The starting design is an 83-residue minibinder with no reliable predicted placement on its target, a HicB-like antitoxin domain-containing protein from Gammaproteobacteria.

The target sequence: MKYAVVFTQAEKSTDYQVSVPDLPGCQITEKTIDLGMEEVTKAIQSHLAILAEYGEKIPNAQGLEQHRKNHILANPHTFAHAFWAIVSIDITPYLGKSHKINVTLPELLIAQIDDKVSKSSDYKTRSGFIASACFAELQK

The starting binder: SEEDSYTIPQLVALKRGGKPILRLIMKHKKTGEFRFFAVKIEDLSEKFLKKVLEALEEAYKIDKDENLKEAIEKARKELKKKQ

Modelled complex:
Amino acid sequence: MKYAVVFTQAEKSTDYQVSVPDLPGCQITEKTIDLGMEEVTKAIQSHLAILAEYGEKIPNAQGLEQHRKNHILANPHTFAHAFWAIVSIDITPYLGKSHKINVTLPELLIAQIDDKVSKSSDYKTRSGFIASACFAELQK
Amino acid sequence: SEEDSYTIPQLVALKRGGKPILRLIMKHKKTGEFRFFAVKIEDLSEKFLKKVLEALEEAYKIDKDENLKEAIEKARKELKKKQ
């Protein structure tokens, strides 16, 4: 899952406030962008762990450009010069226990999945890719 | 000062069985240690409820989430009862 994150600075502060629009209440404060990226990744994982604990659906990530547009419209003073980034999270641990199932897929599709898994840090396994894709489709 | 040993850097507003639940992720000001709390808004002291309401309102400014809105409305109602 690719969650948009937004960095803002208060008028009297050099610190960055970092928030995650798709995960309401997920926010941190750090002195640098690099620390903000590292710590917001941990904050996202904690937020998703809480959602999973309560059996809540993991929110589908909306596009960064849509979030940026909406935030500027709602509060242009705060967000006109905000810095936006994307954090990639493997959400599979937060979807519950795994069960084996047998499925039949087209050979070319399987090859494309395996190629993407081998080239991407977002997916570790074929089944991990399939679970993530199904989750994204179910959130539409 | 001992009362305020923690900050509220992060929160999650949820529903369970149709009832609102608020989870707080609080950081110790001196040690940096995190603690996780499940709270009911109606059970919070006036002082702590004010802090929680401020955190909820800041989160709502960033994202207009329905669970956050409901938590804010409940927190405001409970605060009026305690004043």

All structures and binding effects here are computed rather than measured, so they may be mistaken. Each step mutates the working design, meaning the best binder so far, and is compared with it.

Q: What does R to H at position 16 do?

A: The modelled interaction gets weaker. Histidine shortens this side chain on the binder's first strand and removes most of its charge, but neither version docks convincingly, so contacts offer no explanation.

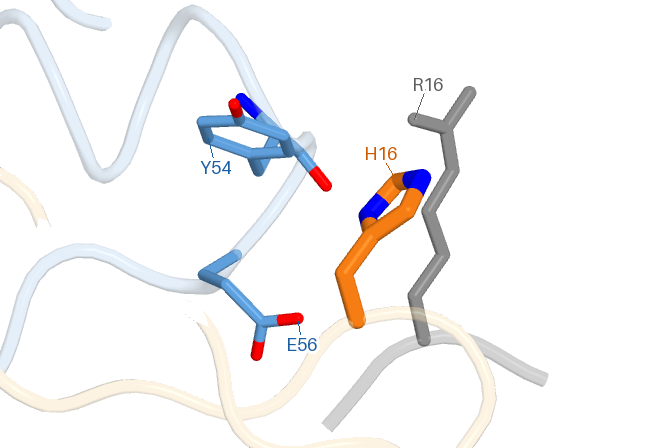
R to H at position 16, with the old side chain gray, the new one orange and target residues Y54 and E56 blue. Here and below, any dashes link polar atoms that lie close in one sampled model; the text counts only contacts that most of the models share.

Q: How about R to Y at positions 16 and 23, with D to W at position 63?

A: The predicted effect is negative. Three charged residues, on two strands and a loop, become aromatics, and the binder's placement stays uncertain.

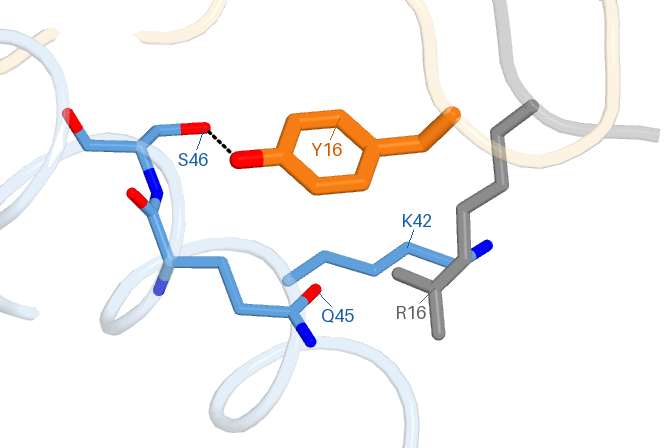
R to Y at position 16, with target K42, Q45 and S46, the old binder overlaid on the new pose.

Q: What follows from P to H at position 9, Q to M at position 10 and D to I at position 65?

A: This is expected to be a weaker binder. It gives up a rigid loop proline and two polar side chains, but without a dependable complex the cause is unclear.

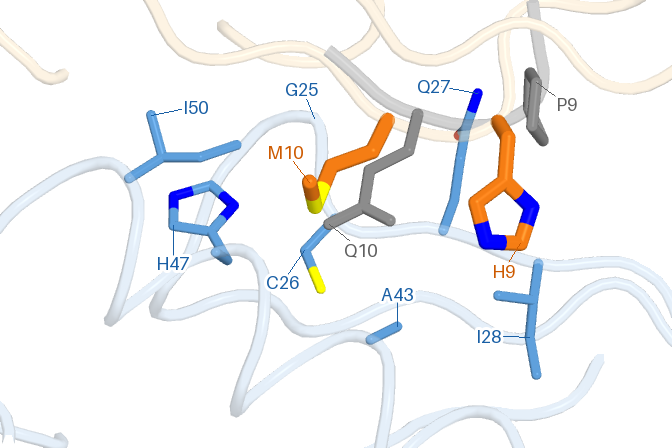
Q to M at position 10 and P to H at position 9, with target G25, C26, Q27, I28, A43, H47 and I50.

Q: And V to R at position 12?

A: The mutation is expected to reduce affinity. Valine suits strands well, so a long, charged replacement may fit the first strand less comfortably, though there are no trustworthy contacts to check.

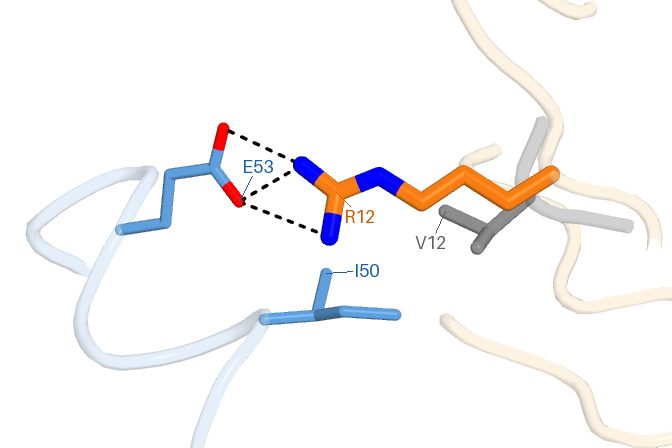
V to R at position 12, with target I50 and E53, the old binder overlaid on the new pose.

Q: What happens with I to K at position 62?

A: The modelled interaction weakens. Losing a hydrophobic side chain from the binder's first helix may be the cost, although the docking remains unresolved.

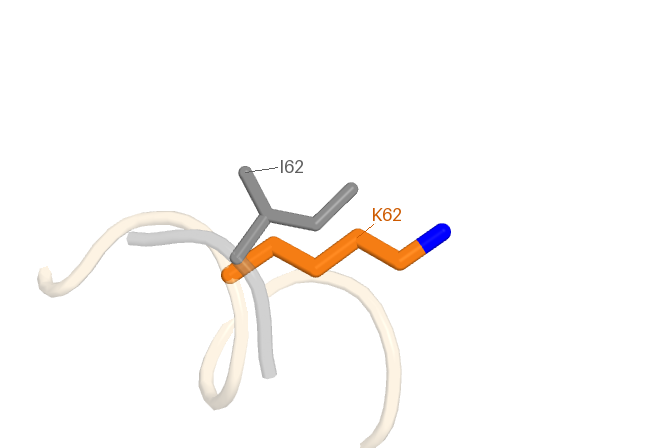
I to K at position 62, the old binder overlaid on the new pose.

Q: How do K to G at position 15, R to L at position 23 and A to I at position 59 fare?

A: Their predicted effect is negative. Two strands each lose a positive charge and the first helix gains bulk, with no settled interface to show which matters.

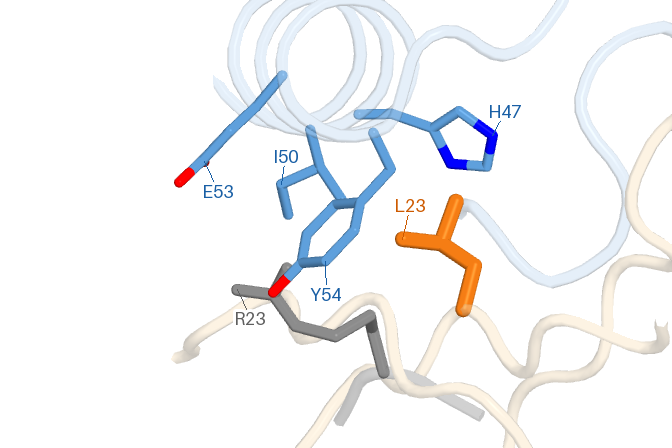
R to L at position 23, with target H47, I50, E53 and Y54.

Q: What about L to G at position 11, I to Q at position 62 and D to F at position 65?

A: A weaker binder is expected, again without a clear placement. Glycine could loosen the first strand, but its effect cannot be separated from the others.

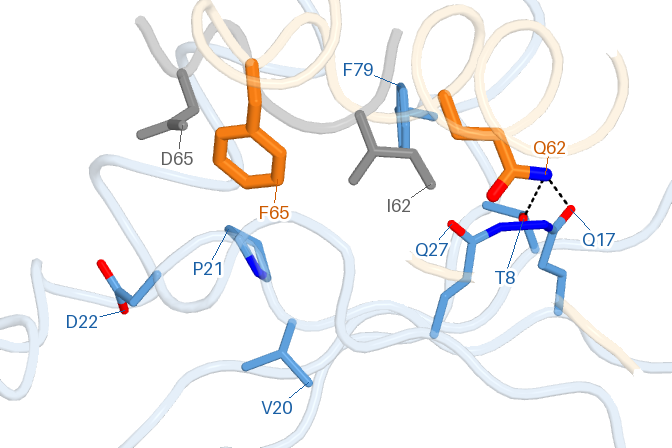
I to Q at position 62 and D to F at position 65, with target residues including P21, D22, Q27 and F79.

Q: What does A to L at position 59 do alone?

A: It is expected to reduce affinity. Leucine is usually comfortable in helices, so its size is a possible cause, though the complex is too uncertain to tell.

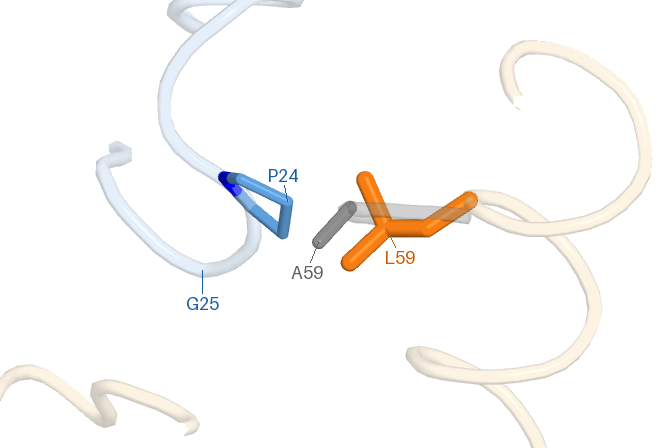
A to L at position 59, with target P24 and G25, the old binder overlaid on the new pose.

Q: And A to H at position 59?

A: The modelled interaction gets weaker, and the docking stays undefined. Both hydrophobic and polar replacements have lost to alanine, suggesting limited room here. The starting sequence is still the working design.

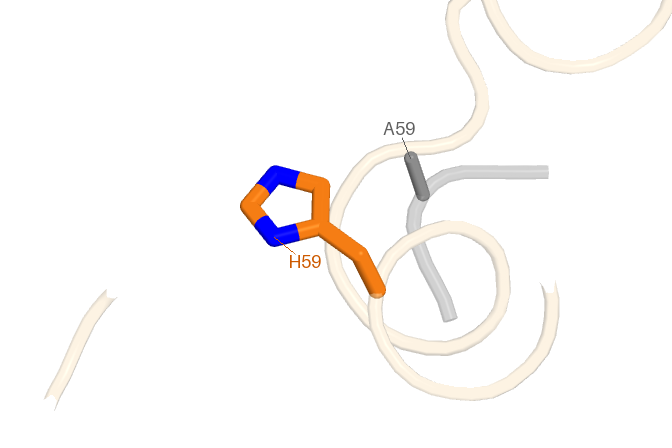
A to H at position 59, the old binder overlaid on the new pose.

Q: What comes of F to E at position 34, E to N at position 58 and D to S at position 63?

A: The modelled interaction gets far stronger, and all three mutations enter the working design, which now has a well-defined placement. Its loop residue S63 hydrogen bonds to the backbone of target P21 and rests against target P24. A small, neutral hydroxyl may suit this proline-rich loop better than aspartate's charge.

Binder N58 only grazes target Q27, while binder E34 sits near target E39, a potentially repulsive pairing. No single mutation can take the credit, and not all need be helpful.

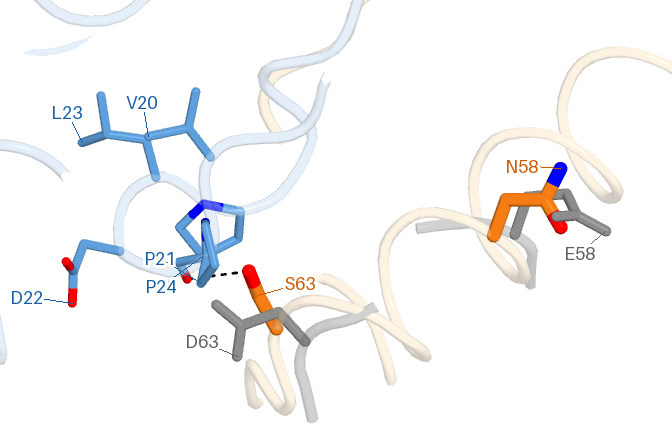
D to S at position 63 and E to N at position 58, with target V20, P21, D22, L23 and P24.

Q: What is the effect of L to P at position 11?

A: The predicted effect is positive, and the proline is kept. Binder L11 lay against target G25 and shared a backbone hydrogen bond with it. P11 loses that bond but nestles against target G25 and Q27, while binder E34 gains a hydrogen bond to target S46. Proline often disrupts strands, but here its rigid ring may hold a shape that fits the target.

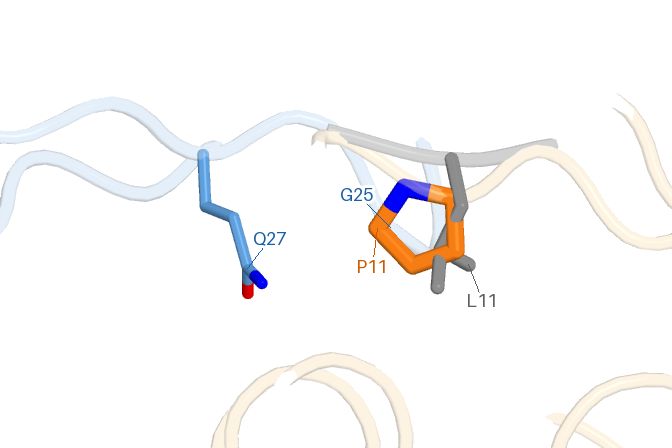
L to P at position 11, with target G25 and Q27.

Q: How about E to D at position 34, A to M at position 59 and K to I at position 61?

A: This is expected to be a far weaker binder, and it is set aside. Previously, binder E34 hydrogen bonded to target S46, the backbone of binder A59 bonded to target Q27, and binder K61 brushed target H71 and F79. Now no reliable placement remains. Methionine might crowd the close approach to Q27, consistent with the other replacements at position 59, but this step does not isolate it.

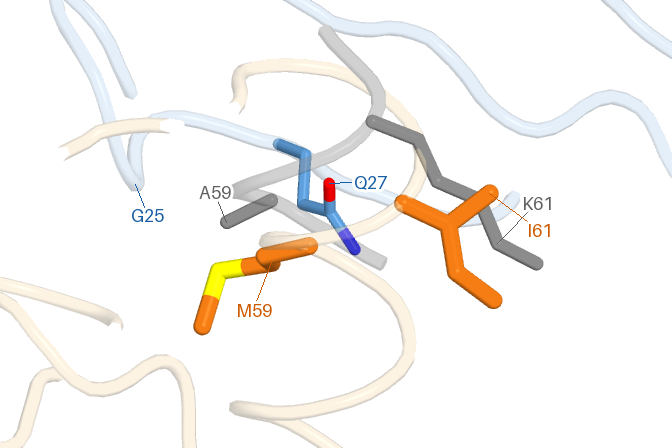
A to M at position 59 and K to I at position 61, with target G25 and Q27.

Q: What does K to R at position 15 do?

A: Predicted affinity is about the same, so lysine stays. Both side chains are positive and make only glancing contact with target E56, which probably explains the tie.

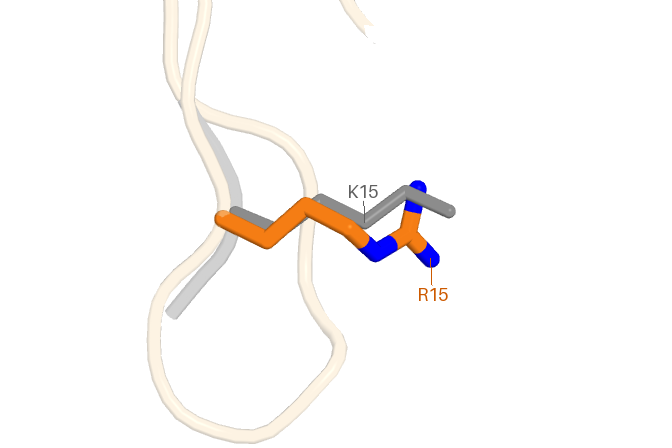
K to R at position 15 of the binder.

Q: What happens with K to E at position 15, R to Y at position 23 and E to Q at position 34?

A: The predicted effect is strongly negative, and the working design stands. Binder R23 had lain against target I50 and Y54, forming a salt bridge to E53 and a hydrogen bond to Y54. The variant sits differently, and none of its three new residues holds a steady contact. Tyrosine cannot make that salt bridge, and binder E15 may repel target E56, so the lost positive charge is a plausible cause.

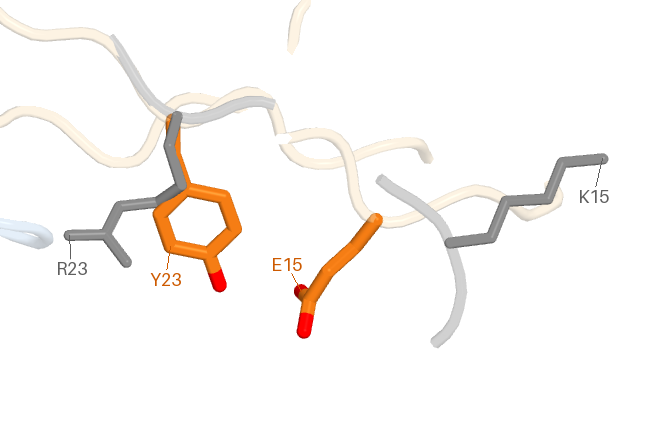
R to Y at position 23 and K to E at position 15, the old binder overlaid on the new pose.

Q: And K to F at position 61?

A: The modelled interaction is essentially unchanged, so the mutation is not kept. Lysine skimmed target H71 and F79, whereas phenylalanine presses against target N75, T78 and F79. The contacts do not explain why this fuller packing brings no gain.

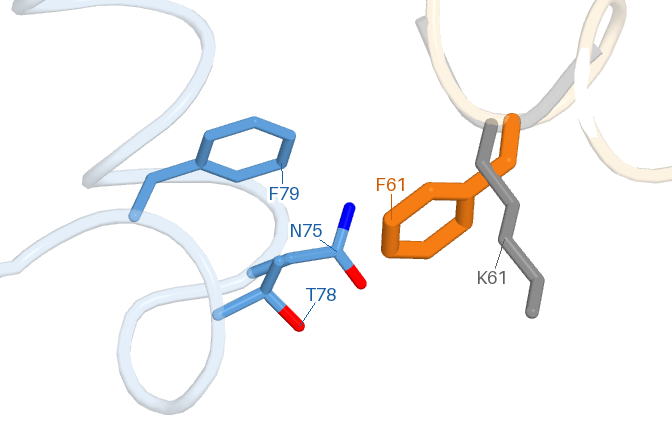
K to F at position 61, with target N75, T78 and F79.

Q: What follows from T to S at position 7, E to F at position 34 and F to S at position 36?

A: Together they are expected to enhance affinity, and all are carried forward. On the binder's third strand, position 34 trades its hydrogen bond with target S46 for packing against target K42. The restored phenylalanine may suit that lysine's hydrocarbon stem while avoiding a negative charge near target E39.

Binder F36 had leaned on target S46 and I50, but S36 hardly reaches I50. Position 7 has no lasting contact either way. The gain belongs to the set as a whole.

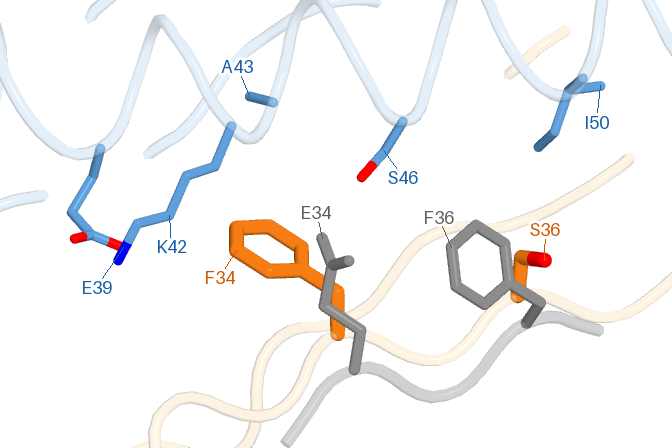
E to F at position 34 and F to S at position 36, with target E39, K42, A43, S46 and I50.

Q: How do R to K at position 23, F to Y at position 34 and F to R at position 37 fare?

A: The predicted effect is roughly neutral, and none is adopted. Binder K23 retains the packing against target I50 and Y54 and the salt bridge to E53, but loses the hydrogen bond to Y54. Binder Y34 still meets target K42 and adds a hydrogen bond to target E39, so loss and gain may cancel. Position 37 makes no consistent contact in either form.

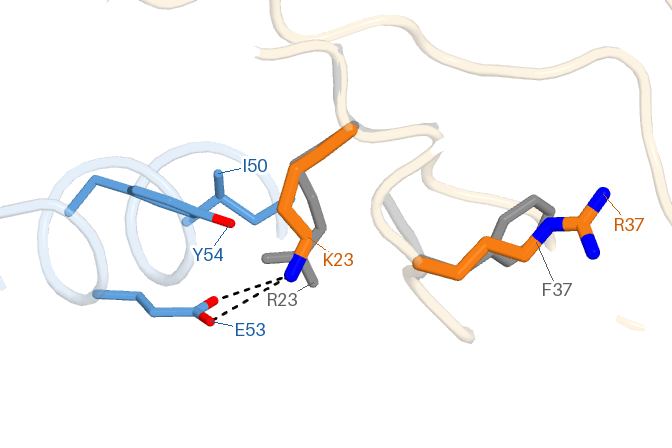
R to K at position 23 and F to R at position 37, with target I50, E53 and Y54.

The best design of the series carries T to S at position 7, L to P at position 11, F to S at position 36, E to N at position 58 and D to S at position 63. It has a confidently modelled interface and is expected to be a far stronger binder than the start.

Its sequence: SEEDSYSIPQPVALKRGGKPILRLIMKHKKTGEFRSFAVKIEDLSEKFLKKVLEALENAYKISKDENLKEAIEKARKELKKKQ

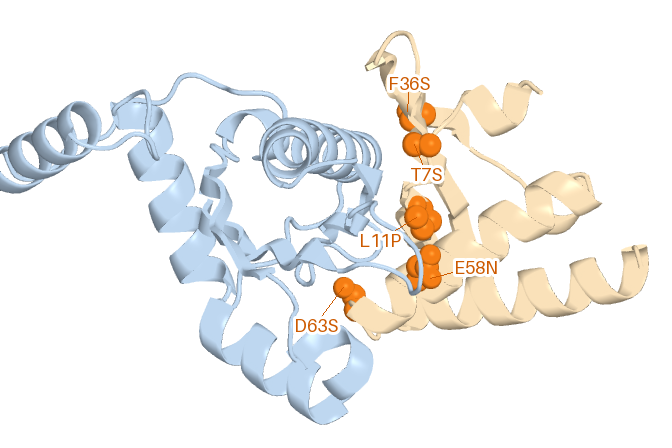
The final complex, with the target pale blue, the binder pale orange and side chains that differ from the start as orange spheres.

Along the target's helical face, the predictions favor hydrophobic packing bordered by positive charge. Binder V12 and I25 cover target I50, binder L14, R16 and I21 meet target Y54, and binder Q10 hydrogen bonds to the backbone of target A43. A long, positive side chain at position 23 pairs with target E53, as binder K27 does with target E30 and E39. An aromatic ring at position 34 suits target K42.

Around the target's stretch from P21 to Q27, the predictions favor compact binder residues: proline at 11, alanine at 59 and serine at 63. The backbones of binder P9, A55 and A59 hydrogen bond to target Q27, while hydrophobic I62 sits against target S19, P21 and F79. The models argue against bulk at 59, positive charge at 12 or 62, and removing the positive charges at 15 and 23 together, although that pair only changed alongside other mutations.